Designing a nanobody against a DUF4440 domain-containing protein

A glutamate projects from a helix of the target, a DUF4440 domain-containing protein from Actinomycetes, with hydrophobic residues and arginines nearby. This helix and a neighboring loop and strand form the site for a nanobody binder. All structures and binding outcomes described here are computed, not measured.

Target sequence: MVGKDVERVIGNELRLLTPAVRRSAEQVEKLLHPDFVEFGSSGRRWDRRAMVAAIGNELTDSEAPDVAEMRGLSDAVVLVTYLTDRTGRRARRSSLWRKADDGTWLLYFHQGTPLPT

Starting nanobody: QVQLQESGGGLVQAGESLRLSCAASGGLSDIHWMGWFRQAPGKEREFVASILVSDDVTYAMDFVKGRFTISRDNSKNTLYLQMNSLKPEDTAVYYCAASRGYNFTRRAGKYDYWGQGTQVTVSS

In silico complex, binder last:
């Protein structure tokens, strides 16, 4: 695993937490894998098209995660885990990033798990 | 060994601006994150903003978002904090910090190198 690849994945994750990026369908699409899937906190499955349409409409907390931990699983797959806290609504989050054939890193899977209140 | 030296602090009136600089020297090849922290009297060091050295991705806390901008001049190994619309509550010692870890963190204990700090005082 090359250190620059890990840095690019962290940078991409933080961009997706940015309200300006989340409101831009073009920028979000450039970060999502064609086969992207998210399991929402309600258990609902979101695909790439649904996520691009919905991500900019969520109320978002712009605070940085407390810690974003990266682990390279292979030369082409990176796991990111972190905790978000949006006014007491905390969730643990996992993202799997995959390296495309052109060397770009795309978000393949995301899941947020709400913490108990 | 990495050395960090801040400059640009001072006394200003509320609403004014300051630009802090942090000159970095030494073995910088392993540094992945640089950032600014601040510490008011009697308080813990508080994360302000950080930048990913290789990609210029930045993150800043909400309490300074829109007023403070972190940036870097890679050619001079210098980190900046542009502070606009300063308020008395921004009064603190501002520290430059650097981390060898790839992971993003707001936790001061995860930063490996620290400057000596520069005082910023904002009067009403």
């Amino acid at each position: 695993m090359v250190g620059k690849d890990v840095e690019r994945v962290i940078g991409n994750e933080l961009r997706l937490l940015t309200p300006a990026v989340r409101r831009s369908a073009e920028q979000v699409e450039k970060l999502l894998h064609p086969d992207f899937v998210e399991f929402g906190s309600s258990g609902r499955r979101w695909d790439r098209r649904a996520m691009v349409a919905a991500i900019g409409n969520e109320l978002t907390d712009s605070e940085a995660p407390d810690v974003a931990e990266m682990r390279g699983l292979s030369d082409a797959v990176v796991l990111v885990t972190y905790l978000t806290d949006r006014t007491g609504r905390r969730a643990r989050r996992s993202s799997l990033w995959r390296k495309a054939d052109d060397g770009t890193w795309l978000l393949y899977f995301h899941q947020g798990t709400p913490l108990p209140t | 060994q990495v050395q960090l030296q801040e400059s640009g602090g001072g006394l200003v009136q509320a609403g004014e601006s300051l630009r802090l600089s942090c000159a970095a020297s030494g073995g910088l090849s392993d540094i992945h994150w640089m950032g600014w922290f601040r510490q008011a009297p009697g308080k813990e060091r508080e994360f302000v903003a950080s930048i990913l050295v290789s990609d210029d991705v930045t993150y800043a806390m909400d309490f300074v978002k829109g007023r403070f901008t972190i940036s870097r001049d890679n050619s001079k190994n210098t980190l900046y904090l542009q502070m606009n619309s300063l308020k008395p509550e921004d009064t603190a010692v501002y520290y430059c910090a650097a981390s060898r870890g790839y992971n993003f963190t707001r936790r001061a204990g995860k930063y490996d190198y620290w400057g000596q700090g520069t005082q910023v005082t904002v009067s009403s």

Residues are numbered sequentially along each chain, not by an antibody scheme. At the start, the binder's His32 and Ser54 hydrogen-bond to that glutamate, the target's Glu7. The binding loops CDR1 and CDR2 mainly meet the helix, while CDR3 also follows the target from Ala64 to Met70. Each trial modifies the incumbent, the best design so far, and is compared with it. Replaced residues always belong to the binder, and the residues they contact to the target.

Trial 1 puts lysine in place of His32 and leucine in place of Phe104. The prediction for this variant is no gain and no loss, so the incumbent stays. His32 hydrogen-bonds to Glu7, while Phe104, in CDR3, lies against Leu14, Ala64 and Pro65. The variant cannot be placed reliably on the target, leaving its contacts unknown.

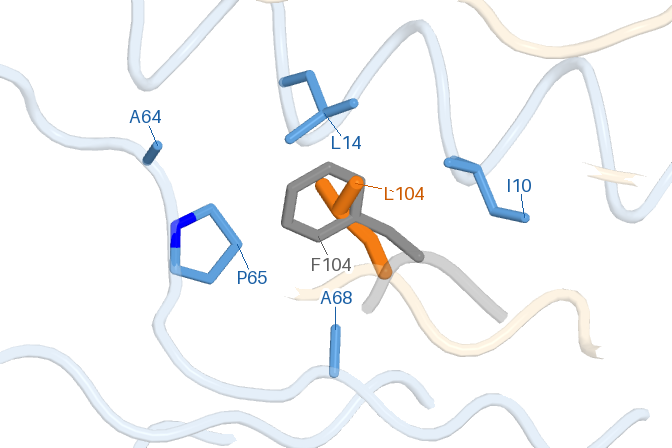
Leucine (orange) in place of Phe104 (gray), with the target's Ile10, Leu14, Ala64, Pro65 and Ala68 in blue. Each close-up shows one of several predicted models, with close polar atoms joined by dashes; the text follows the consensus of the predictions, so the two can differ.

Trial 2 puts threonine in place of Ser54, isoleucine in place of Val57 and tyrosine in place of Arg107. Their predicted effect is to reduce binding. The original residues hydrogen-bond to Glu7, rest on Gly11 and form a salt bridge with Asp66, respectively. Tyrosine lacks arginine's charge and the other two add bulk, but the modelled complex is too uncertain to identify a cause.

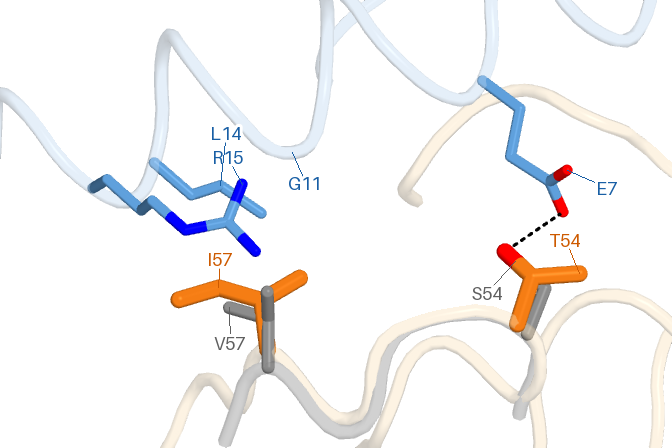
Isoleucine in place of Val57 and threonine in place of Ser54, with target Glu7, Gly11, Leu14 and Arg15.

Trial 3 puts tyrosine in place of Trp33 and valine in place of Arg106. The pair appears, in the model, to disfavor binding. Trp33 covers Ile10, and Arg106 pairs with Asp66 and hydrogen-bonds to the loop's backbone. Valine cannot supply a salt bridge, which may matter, though again no dependable structure emerges.

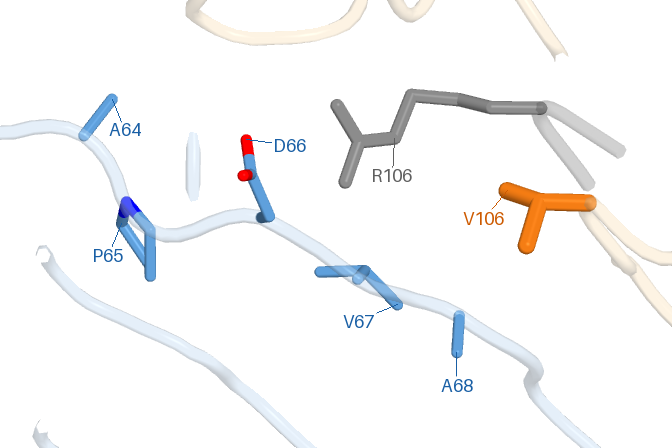
Valine in place of Arg106, with target Ala64, Pro65 and Asp66.

Trial 4 puts glutamate in place of Asp55 and leucine in place of Tyr102. The variant is predicted to bind better and becomes the incumbent. Asp55, in CDR2, forms a salt bridge with Arg15 alone. Glutamate, one carbon longer, reaches both Arg8 and Arg15, a plausible source of the gain. In CDR3, leucine keeps the tyrosine's contacts with Val6 and Glu7 but gives up Gly3.

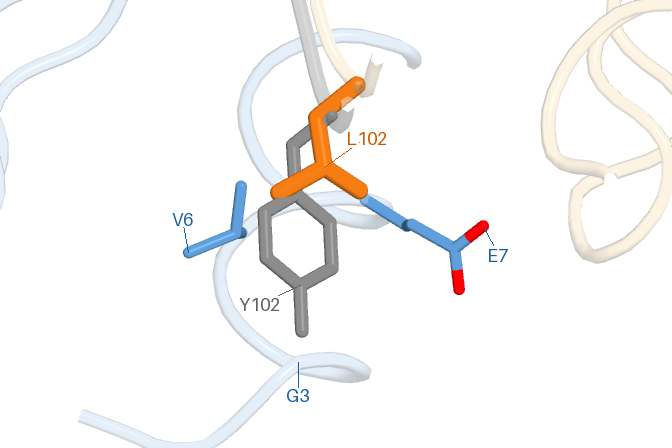
Leucine in place of Tyr102, with target Gly3, Val6 and Glu7.

Trial 5 puts isoleucine in place of Leu52, glutamate in place of Thr58 and leucine in place of Phe104. These do essentially nothing to predicted binding and are not kept. Ile52 sits more firmly against Glu7 and Ile10, while position 58 stays peripheral. Leu104 retains Leu14 and a backbone hydrogen bond with Ala68, but leaves Ala64 and Pro65. Gains and losses may cancel.

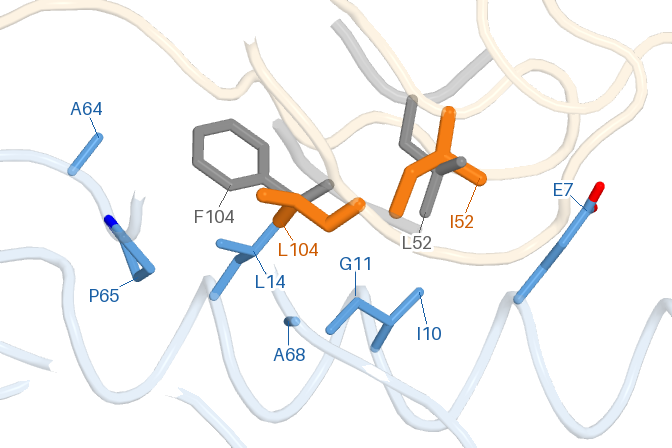
Leucine in place of Phe104 and isoleucine in place of Leu52, with target Glu7, Ile10, Leu14 and Ala68.

Trial 6 puts alanine in place of Val57 and asparagine in place of Tyr59. Together they appear to favor computed binding, and both are carried forward. Valine's contacts with Gly11, Leu14 and Arg15 disappear, as does tyrosine's hydrogen bond to the Ala64 backbone, and neither new residue touches the target steadily. These losses do not explain the gain. The nanobody shifts, however, bringing its Leu52 against Glu7 and its Leu102 against Met70, so the smaller side chains may permit a better seating.

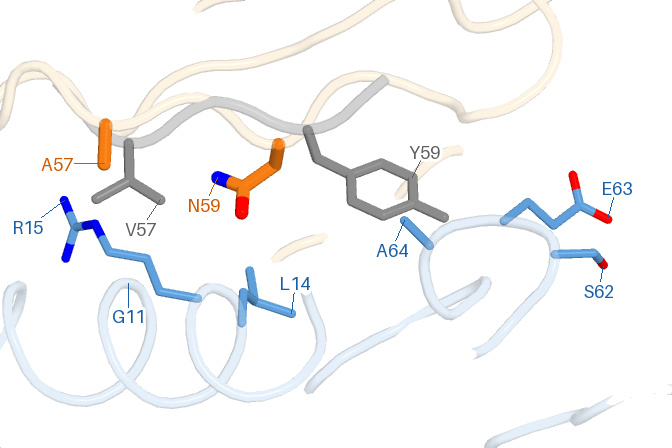
Asparagine in place of Tyr59 and alanine in place of Val57, with target Gly11, Leu14, Arg15 and Ala64.

Trial 7 puts valine in place of Ala57, leucine in place of Phe104 and asparagine in place of Thr105. The variant is predicted to bind far better and becomes the incumbent. The nanobody shifts again, and valine recovers Gly11, Leu14 and Arg15. Leu104 touches less than phenylalanine does, but holds Pro65 and Ala68 and keeps the backbone bond. Asn105 gives up threonine's hydrogen bond to the Asp66 backbone. Since leucine at 104 appears in two earlier neutral variants, any benefit from it probably depends on its surroundings.

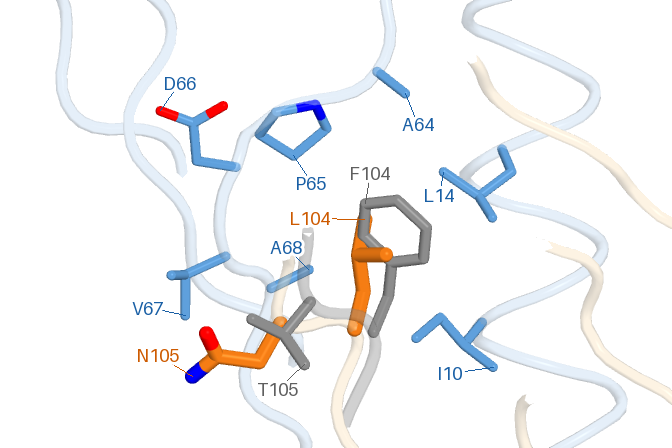
Leucine in place of Phe104 and asparagine in place of Thr105, with target Pro65, Asp66, Val67 and Ala68.

Trial 8 puts proline in place of Glu55 and phenylalanine in place of Asn103. Their predicted effect is to reduce binding sharply. Proline has no charge for the two arginines and no backbone amide hydrogen. Phenylalanine's ring cannot reproduce the hydrogen bond from Asn103 to the Met70 backbone. Either could be responsible, as the variant's placement is unresolved.

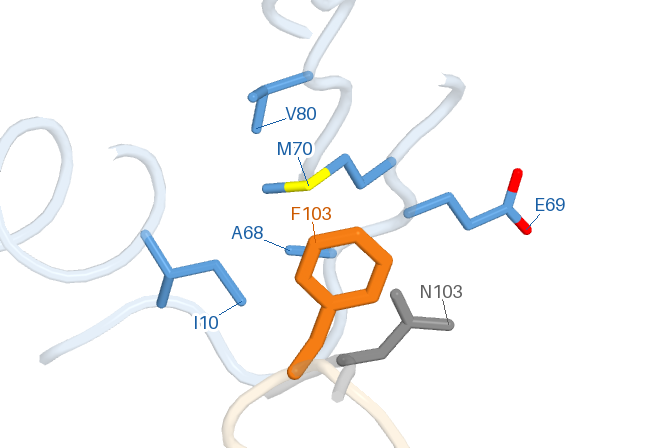
Phenylalanine in place of Asn103, with target Ala68, Glu69 and Met70.

Trial 9 puts arginine in place of Asn105 and methionine in place of Arg106. The pair appears strongly to disfavor modelled binding. Methionine touches Ala64 and Asp66 but loses both the salt bridge and the backbone bond to Asp66. Arg105, replacing a residue that only grazes the loop, finds no stable partner. Moving the charge by one position does not preserve the pairing.

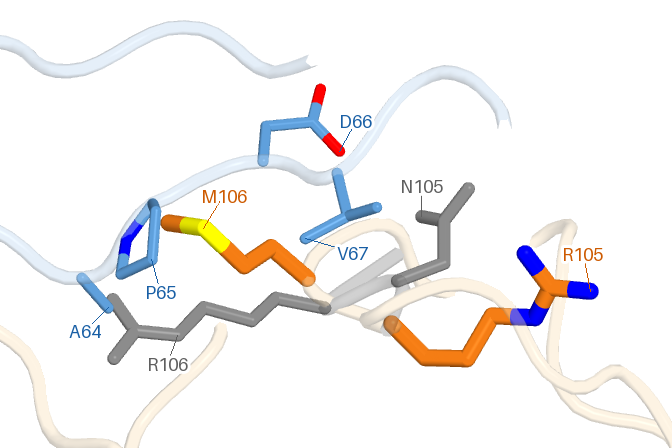
Methionine in place of Arg106 and arginine in place of Asn105, with target Ala64 and Asp66.

Trial 10 puts alanine in place of Glu55 and tyrosine in place of Leu102. The variant is expected to bind far worse and is dropped. Alanine forfeits both arginine salt bridges, the likelier cause, while tyrosine keeps Val6 and trades Glu7 for Gly3.

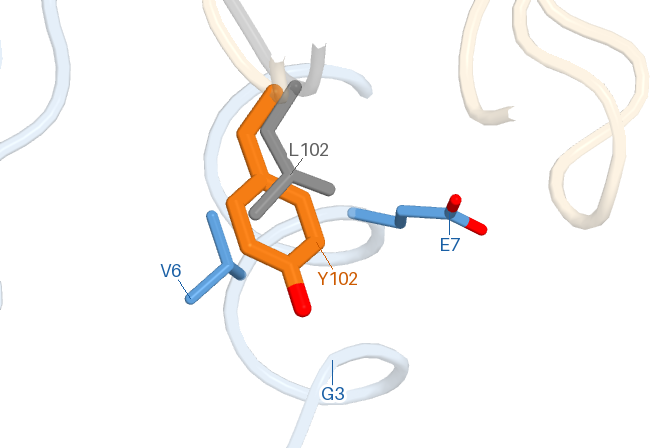
Tyrosine in place of Leu102, with target Gly3, Val6 and Glu7.

Trial 11 puts phenylalanine in place of Leu102 and arginine in place of Leu104. They greatly reduce predicted binding. Phe102 adds contacts with Gly3 and Ile10, and Arg104 gains a salt bridge with Asp66 and hydrogen bonds to the loop. However, position 104 loses its backbone bond with Ala68, and the binder's Trp33 leaves Ile10. The new interactions seem not to repay the disruption.

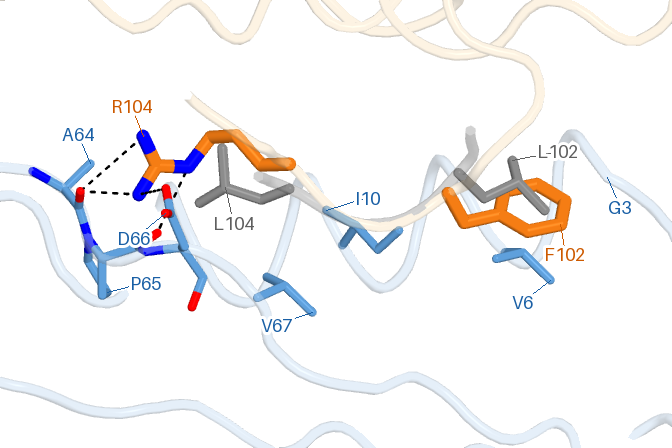
Arginine in place of Leu104 and phenylalanine in place of Leu102, with target Gly3, Ile10, Ala64 and Asp66.

Trial 12 puts methionine in place of Leu52, phenylalanine in place of Leu104 and serine in place of Asn105. In the model, the combination appears markedly to disfavor binding. Methionine preserves the contacts with Glu7 and Ile10, and serine adds a hydrogen bond to the Asp66 backbone. Phe104 lies against Ala64 and Pro65 but loses Ala68, backbone bond included, which may contribute.

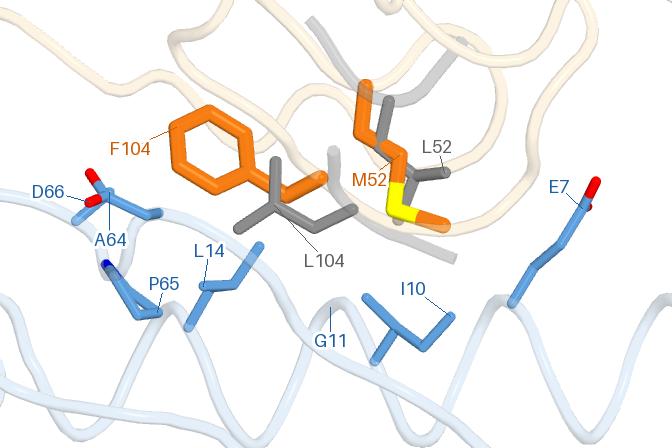
Phenylalanine in place of Leu104 and methionine in place of Leu52, with target Glu7, Ile10, Ala64 and Pro65.

Trial 13 puts glutamine in place of Val57 and tyrosine in place of Leu104. The variant is predicted to bind far worse and is discarded. Tyrosine keeps the Ala68 bond and spreads onto Ile10, Leu14, Asp66 and Val67. Glutamine, however, only brushes Arg15 where valine fits against the helix, and the binder's Glu55 loses its salt bridge with Arg8. Broader contact in CDR3 may be costing the fit of CDR2.

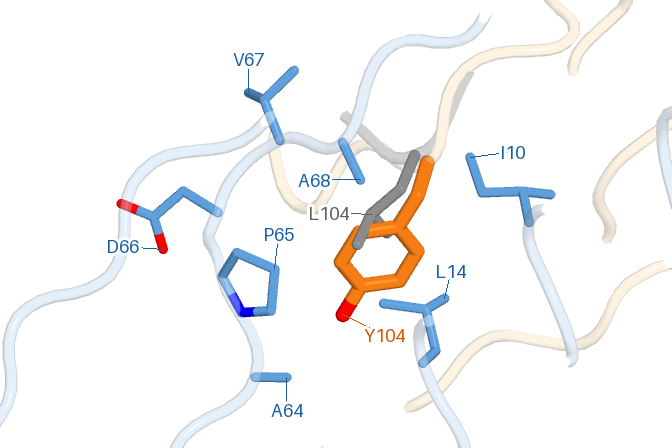
Tyrosine in place of Leu104, with target Ile10, Leu14, Asp66, Val67 and Ala68.

Trial 14 puts aspartate in place of Asn103 and phenylalanine in place of Leu104. Their computed effect is a large reduction in binding. Aspartate retains the Met70 hydrogen bond but sets a negative charge beside Glu69, where repulsion is likely. Phenylalanine keeps the Ala68 bond and reaches Ile10 and Leu14, though it leaves Pro65. Their separate effects are unknown.

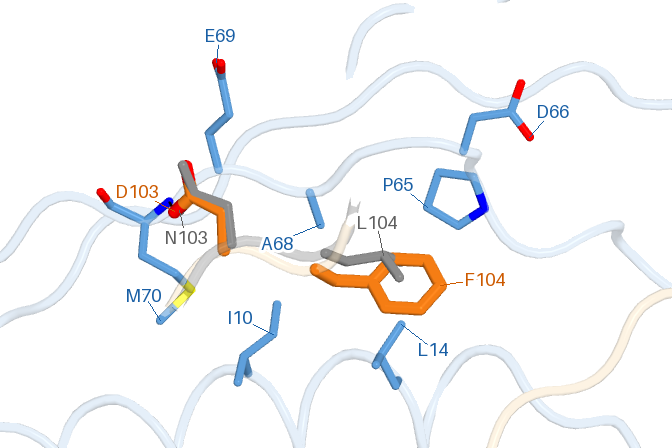
Phenylalanine in place of Leu104 and aspartate in place of Asn103, with target Leu14, Ala68, Glu69 and Met70.

Trial 15 puts serine in place of Glu55 and isoleucine in place of Leu102. The pair appears strongly to disfavor predicted binding. Isoleucine keeps Val6 and Glu7 and adds Met70, whereas the short, neutral serine loses both salt bridges. This again points to the charge at position 55.

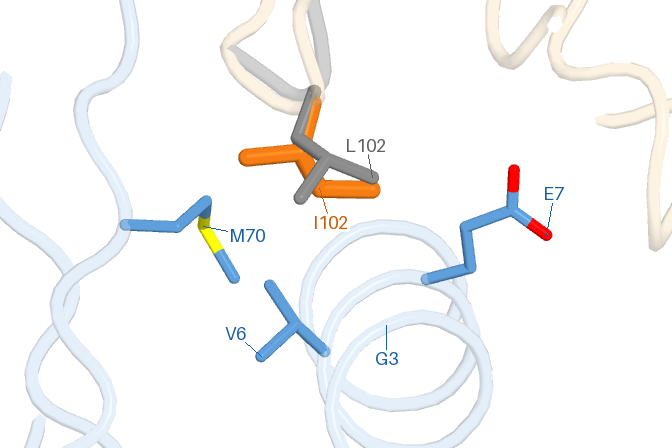
Isoleucine in place of Leu102, with target Val6, Glu7 and Met70.

The best design overall comes from trial 7. It differs from the start by carrying Glu55, Asn59, Leu102, Leu104 and Asn105, and is predicted to bind far better, with a confidently modelled interface.

Final nanobody: QVQLQESGGGLVQAGESLRLSCAASGGLSDIHWMGWFRQAPGKEREFVASILVSEDVTNAMDFVKGRFTISRDNSKNTLYLQMNSLKPEDTAVYYCAASRGLNLNRRAGKYDYWGQGTQVTVSS

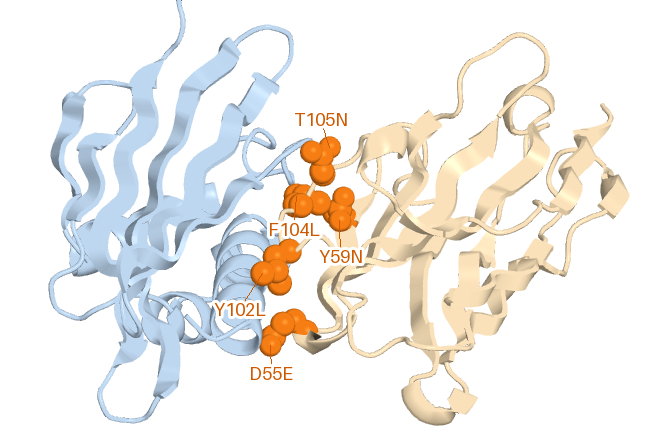
The final complex, with the target pale blue, the binder pale orange and side chains that differ from the start as orange spheres.

The predictions favor a binder that meets both of the target's charged patches, with glutamate at 55 reaching Arg8 and Arg15, and arginine at 106 pairing with Asp66. Along the helix, the binder's His32 and Ser54 offer hydrogen bonds to Glu7, while its Trp33, Leu52, Val57 and Leu102 supply hydrophobic contact from Val6 to Leu14. Along the strand, the favored design has a neutral asparagine at 103 bonding to Met70 and a compact leucine at 104 whose backbone pairs with Ala68. Asparagine at 59, rather than tyrosine, rests against Ala64.

Because every trial combines replacements, the evidence for any one position is indirect. Still, the predictions argue against removing the charge at 55 or 106, placing an acid beside Glu69, or enlarging 102 and 104 in the final design merely to touch more of the target.